# A minibinder against a Clostridium HTH domain-containing protein

The target is a helix-turn-helix (HTH) domain-containing protein from Clostridium, and the sequence used here may be just one domain of it. The site centres on a largely hydrophobic helix near its C-terminus, with neighbouring helices and loops forming the rim.

Target sequence: MEKIIQISHQIAYLSNMIYMLSDGILIINEADRIKGVIDILISEFEIKYETLAIYAKLELEDVQNFMDDTNSISIEKKYKLAVAVLFFHYLFERLPN

Starting binder, 91 residues: MKKSKKTKKERKRKQIEEIVKVAQDANDEVLEVIVKHADDPEKVASAIGEAVAKLTKDFRKHGLFSEKQYKDFVEFLEFLFLFPYFSFVKQ

Predicted structure:
């Protein structure tokens, strides 16, 4: 009983994860989506590239290179940048003033 | 006599920066599992689930959201860690 419940929770996580990503995969290039969010953070929320780099544990040059060519930085660096960028945007949209 | 020239906007920005900073170690741990176990989605999902649970618990201590908002936050954190995995690693 307990083992079946635990497996059921893992399956639910996988299904939810696949569902959440389906729309993004079919509609736009995901790196271009991240570039768009960065533009919003800069223009609407006054975040600097330096700030994004600090919190992604990247160099400023890494962020600048990504904006020039999304394939110019390693997969690890893209992962770190995407997570920081999406998290900033979510929090700016959702946290109360 | 003081003026509140540091606005609610700057205070909100600083708060958000601290929240993002707290997530950095969880991001590193998830990435490590993804790199080592990219072809094992159950291990990746387990690592993501653990990271989400840890971050949600830490943020509940800070009183950032209502209980209903934490349900949405959990779903967002799942997306946050899955999106780069399927976008950059599995492709």

The binder lays its first and third helices along the stretch from target Y79 to L95. Its first helix also reaches target E46, Y55 and K57, while its second and third touch the target's N-terminal region. All structures and outcomes here come from computation, and none has been measured experimentally. Each variant carries one binder substitution and is compared with the running best, initially the starting design.

## Around target L14, Y79 and V83

A45Q is predicted to bind more weakly than the starting design. Binder A45, in the second helix, rests against target L14. A longer, polar glutamine may fit that hydrophobic contact poorly, but the variant cannot be placed reliably on the target, so its contacts are unknown. Alanine stays.

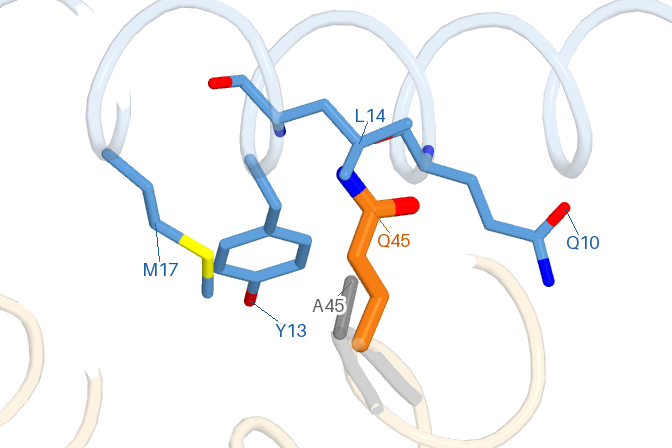
A45Q laid onto the earlier design's pose near target Q10, Y13, L14 and M17, with the old side chain gray, the new one orange and target residues blue. These views use one predicted model apiece and draw its polar contacts as dashes; the text goes by what most predictions agree on, which may be fewer bonds.

With F81S, predicted binding is far weaker. Binder F81, in the third helix, only grazes target Y79, and the serine variant has no trustworthy docked structure. So slight a contact does not explain the loss; perhaps the ring supports the binder's own fold. Phenylalanine is kept.

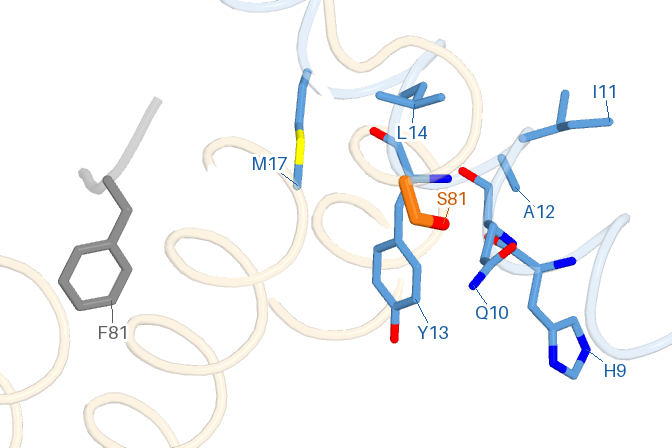
F81S laid onto the earlier design's pose, with target residues H9 through L14 and M17.

N27S leaves predicted binding about the same. Binder N27, in the first helix, lies against target V83, whereas the shorter serine just brushes Y79 and V83. A hydrogen bond from binder Q24 to the target I54 backbone also disappears. Neither contact seems to matter much in this design, and N27 stays.

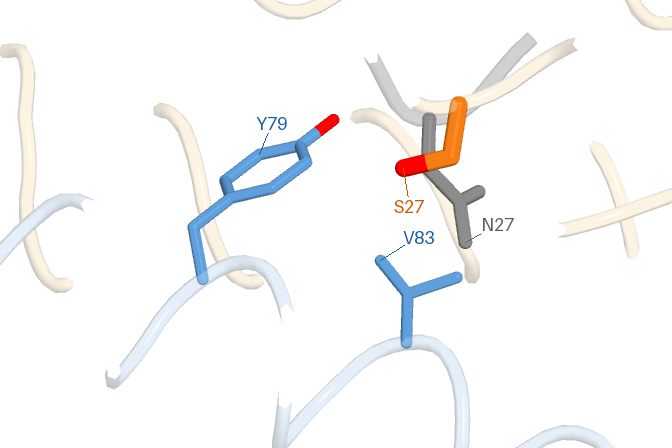
N27S beside target Y79 and V83.

F81M is predicted to bind far more weakly. The light touch of binder F81 on target Y79 again gives way to an uncertain placement of the binder. Methionine is sizeable and hydrophobic yet fares like serine, suggesting that this position needs the ring's shape or rigidity. F81 remains.

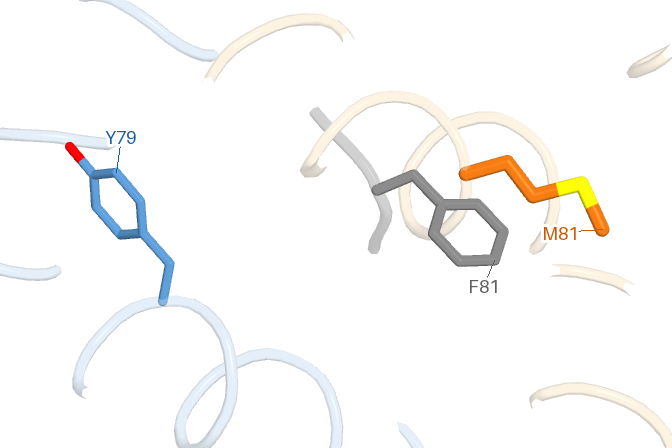
F81M beside target Y79.

## The rim near target F92 and a binder loop

R13H is predicted to bind more tightly and becomes the running best. Binder R13, in the first helix, forms a salt bridge with target E46 and leans on I47 and F92. Histidine keeps only the F92 contact and adds a hydrogen bond to the target F45 backbone. A shorter, mostly uncharged side chain may suit this spot, since an exposed salt bridge often gains little in competition with water.

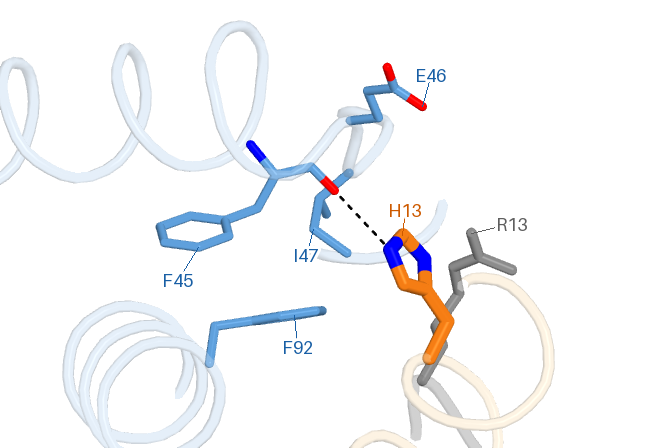
R13H among target F45, E46, I47 and F92.

For D39G, the prediction is weaker binding. Neither residue at this binder loop position makes a lasting contact with the target, so the interface offers no explanation. Glycine might loosen the connection between the first two helices. D39 is retained.

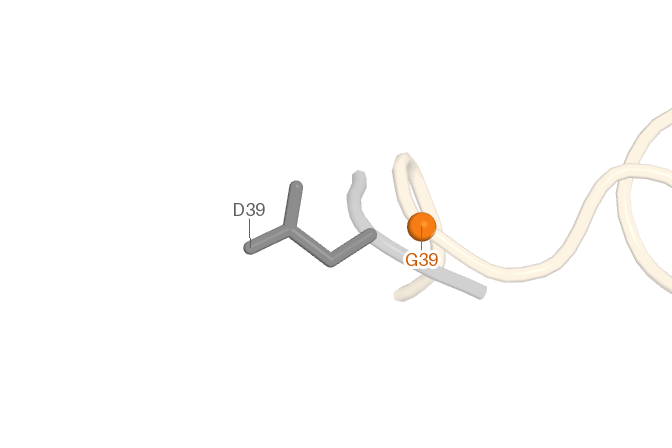
D39G, with no target residue close enough to be drawn.

## Between target Y55 and A84, and a position off the interface

Q24M is predicted to bind far more tightly, and it joins H13 in the running best. Binder Q24, in the first helix, lies against target Y55 and K57 and hydrogen-bonds to the Y55 backbone. Methionine instead settles among target A56, K80, V83 and A84. Its flexible, nonpolar chain probably fills a hydrophobic recess that glutamine leaves unused.

The neighbours adjust too: binder N27 gains a hydrogen bond to target Y79, and binder P84 meets target V83. Binder K12, V20 and E78 lose contacts with target L95, Y55 and Y13, respectively.

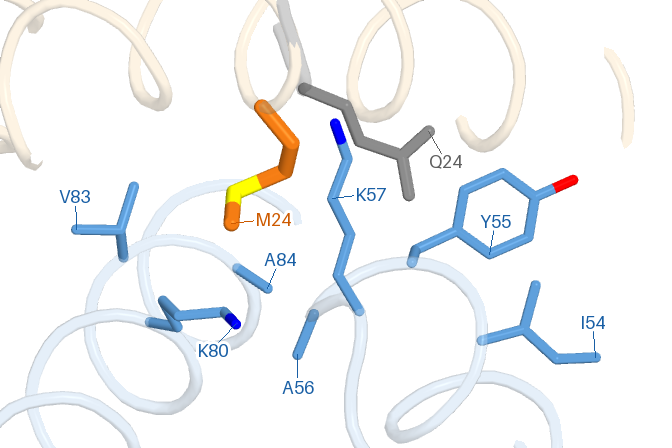
Q24M among target I54, Y55, A56, K57, K80, V83 and A84.

M24R gives far weaker predicted binding. Arginine abandons the recess and returns to target Y55 and K57, hydrogen-bonding to the I54 backbone and bringing its positive charge close to that of K57. The gains at binder N27 and P84 vanish, as does the contact of binder L77 with target F87, although binder K12 and V20 pick up contacts. Lost burial and charge repulsion are the likely costs, and M24 stays.

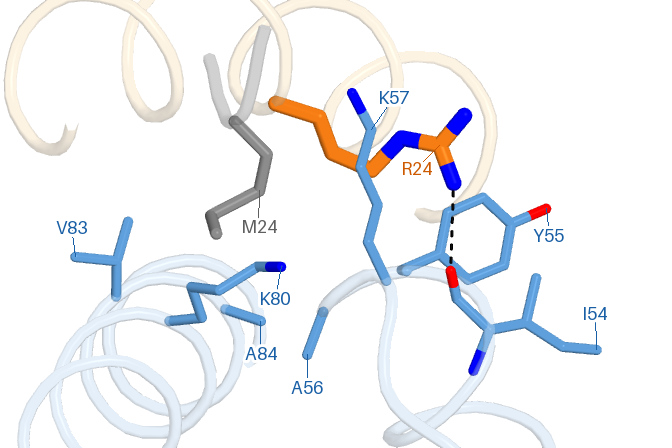
M24R with target I54 through K57, K80, V83 and A84.

K68Q makes no appreciable difference to predicted binding. This position in the binder's third helix has no persistent target contact with either side chain, so its charge appears unimportant to the interface. K68 is kept.

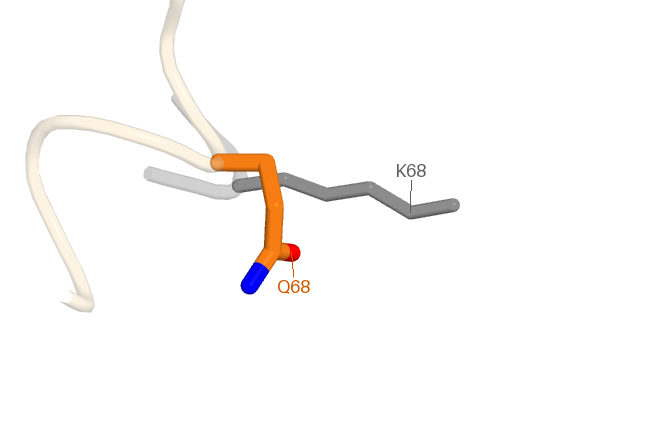
K68Q, with no target residue near enough to show.

## The patch around target Y79

V89F is predicted to bind more tightly and is carried forward with H13 and M24. Binder V89, at the end of the third helix, only skims target I75, while phenylalanine lies against I75, E76 and Y79. The larger ring seems to cover surface that valine cannot reach. Binder V20 and V35 gain contacts with target A84 and E76, respectively, while binder L31 loses target E76 and binder P84 loses target V83.

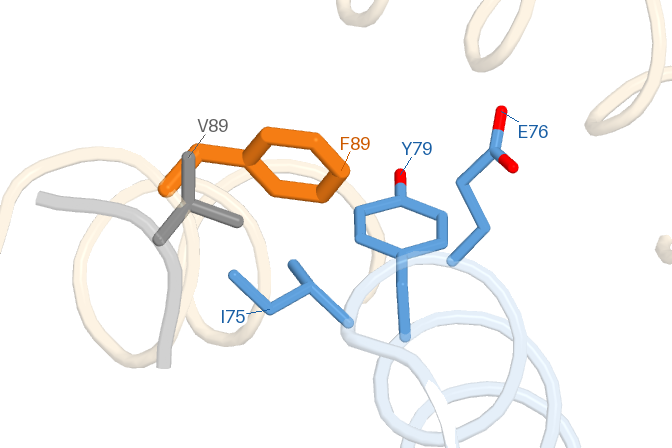
V89F beside target I75, E76 and Y79.

I34H is expected to bind far more weakly. Binder I34, late in the first helix, presses against target Y79. No dependable complex emerges with histidine, so we can only infer that a polar ring is a poor replacement at this hydrophobic contact. Isoleucine stays.

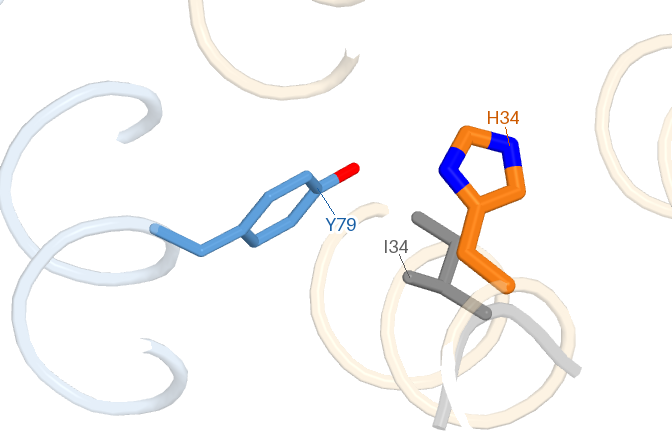
I34H laid onto the earlier design's pose beside target Y79.

## Outlying binder positions

With E75A, predicted binding is essentially unchanged. Neither glutamate nor alanine at this position in the binder's third helix holds a target contact, which fits the lack of effect. The running best keeps E75.

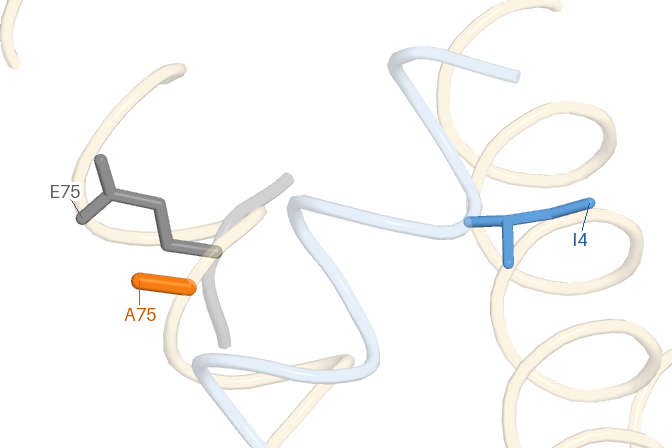
E75A with target I4 nearby.

K2S is predicted to bind about as tightly as the running best. The position lies in the binder's N-terminal tail and engages the target neither before nor after the substitution. K2 remains.

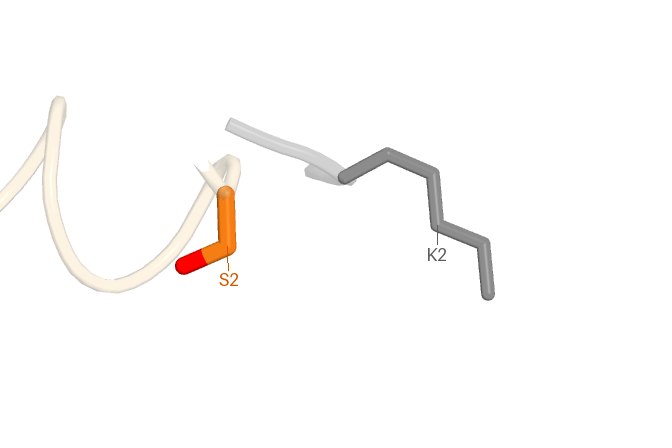
K2S, with the old binder laid onto the new pose and no target residue close enough to be drawn.

V74A also leaves predicted binding roughly level. Neither side chain at this position in the binder's third helix settles against the target. Binder V20 loses its contact with target A84, apparently at little cost. V74 is kept.

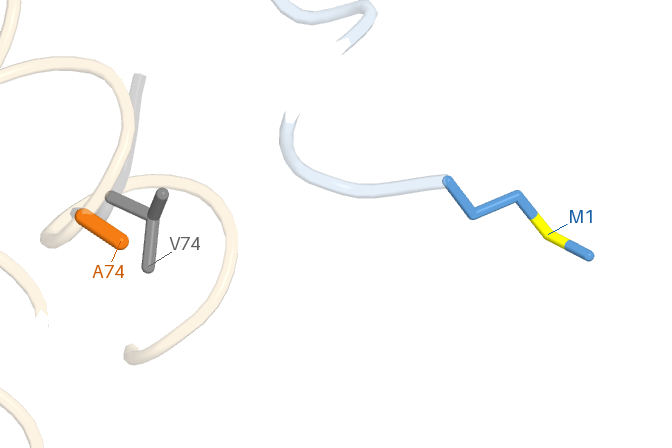
V74A with target M1 nearby.

## The binder's first helix along target Y79 to L95

I16L is predicted to bind far more weakly. Binder I16 nestles among target F88, L91, F92 and L95, and leucine keeps all but F88. The two side chains are isomers, but isoleucine branches closer to the backbone, which may be what lets it reach F88. Hydrophobicity alone does not seem to be enough here, and I16 stays.

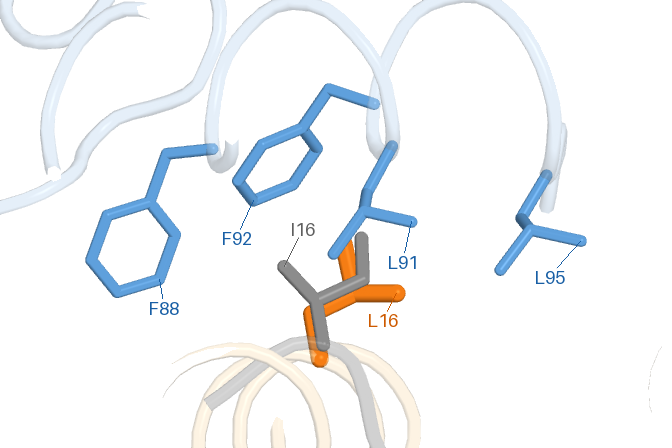
I16L among target F88, L91, F92 and L95.

I34L weakens predicted binding. Leucine still touches target Y79, but binder F81 loses a backbone hydrogen bond to that tyrosine and binder F89 loses target E76. New contacts from binder L82 and F86 to target L14 and I18, respectively, do not make up the difference. Taken with the histidine variant, this suggests that isoleucine's shape helps seat the binder around Y79, and I34 is retained.

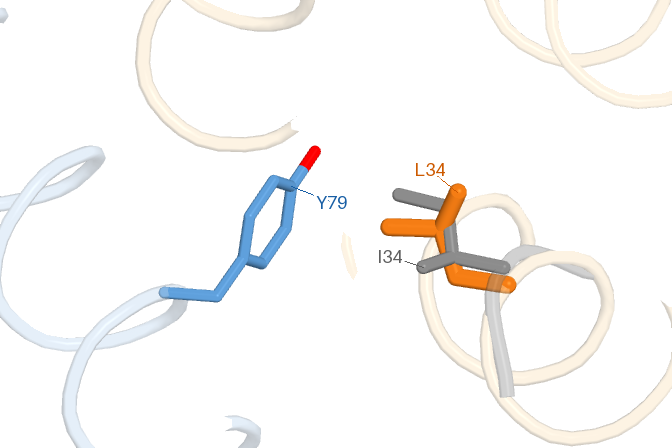
I34L beside target Y79, with the old binder laid onto the new pose.

H13I is predicted to bind about as tightly as the running best. Isoleucine keeps the contact with target F92 but cannot form histidine's hydrogen bond to the F45 backbone, and binder V20 loses target A84. That bond therefore looks dispensable. The earlier gain may owe more to replacing the long, charged arginine with a shorter side chain that still meets F92. H13 stays.

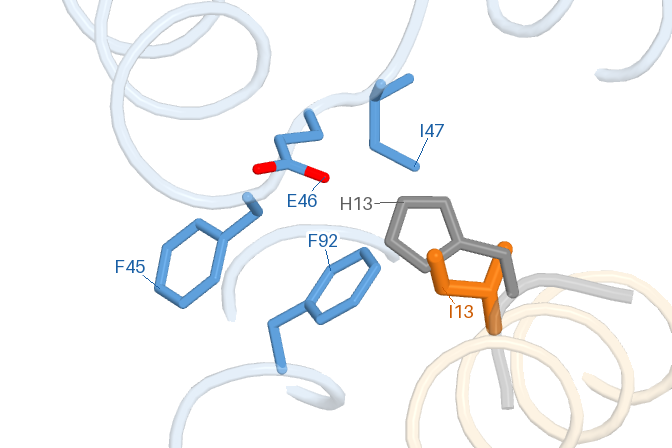
H13I among target F45, E46, I47 and F92.

## What this target wants from a binder

The best design overall is R13H+Q24M+V89F. It is predicted to bind far more tightly than the starting design, and its interface is modelled with confidence.

Final binder: MKKSKKTKKERKHKQIEEIVKVAMDANDEVLEVIVKHADDPEKVASAIGEAVAKLTKDFRKHGLFSEKQYKDFVEFLEFLFLFPYFSFFKQ

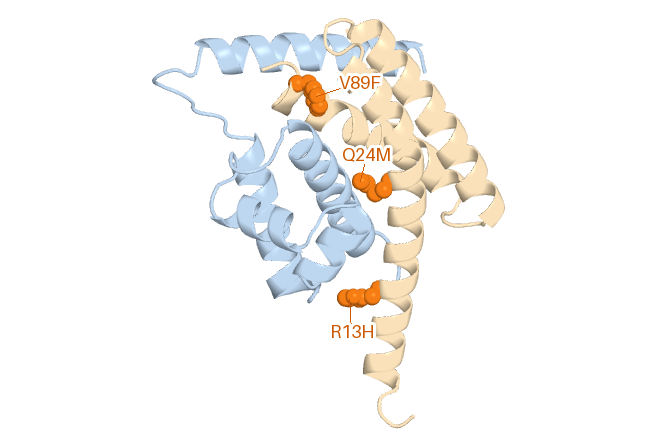
The whole final complex, with the target pale blue, the binder pale orange and the side chains that differ from the start shown as orange spheres.

The predictions favor close hydrophobic fit along the target's C-terminal helix. The largest gain comes from methionine at binder position 24, in the recess lined by target A56, K80, V83 and A84. They also favor isoleucine at binder position 16, against target F88, L91, F92 and L95, and a shorter, uncharged side chain such as histidine or isoleucine at position 13, beside target F92.

Around target Y79, the preferred binder residues are isoleucine at 34 and phenylalanine at 81 and 89. Binder F73, F76, L77 and L80 cover target F87, and binder K9, D25 and D28 form salt bridges at the rim, though none of these is tested by substitution.

The predictions argue against arginine at binder position 24, near target K57, and against treating leucine as interchangeable with isoleucine at 16 or 34. They also disfavor histidine at 34, serine or methionine at 81, glutamine at 45 and glycine at 39. The substitutions tried at binder positions 2, 27, 68, 74 and 75 make little predicted difference, but D39 and F81 show that a residue with little or no target contact can still matter.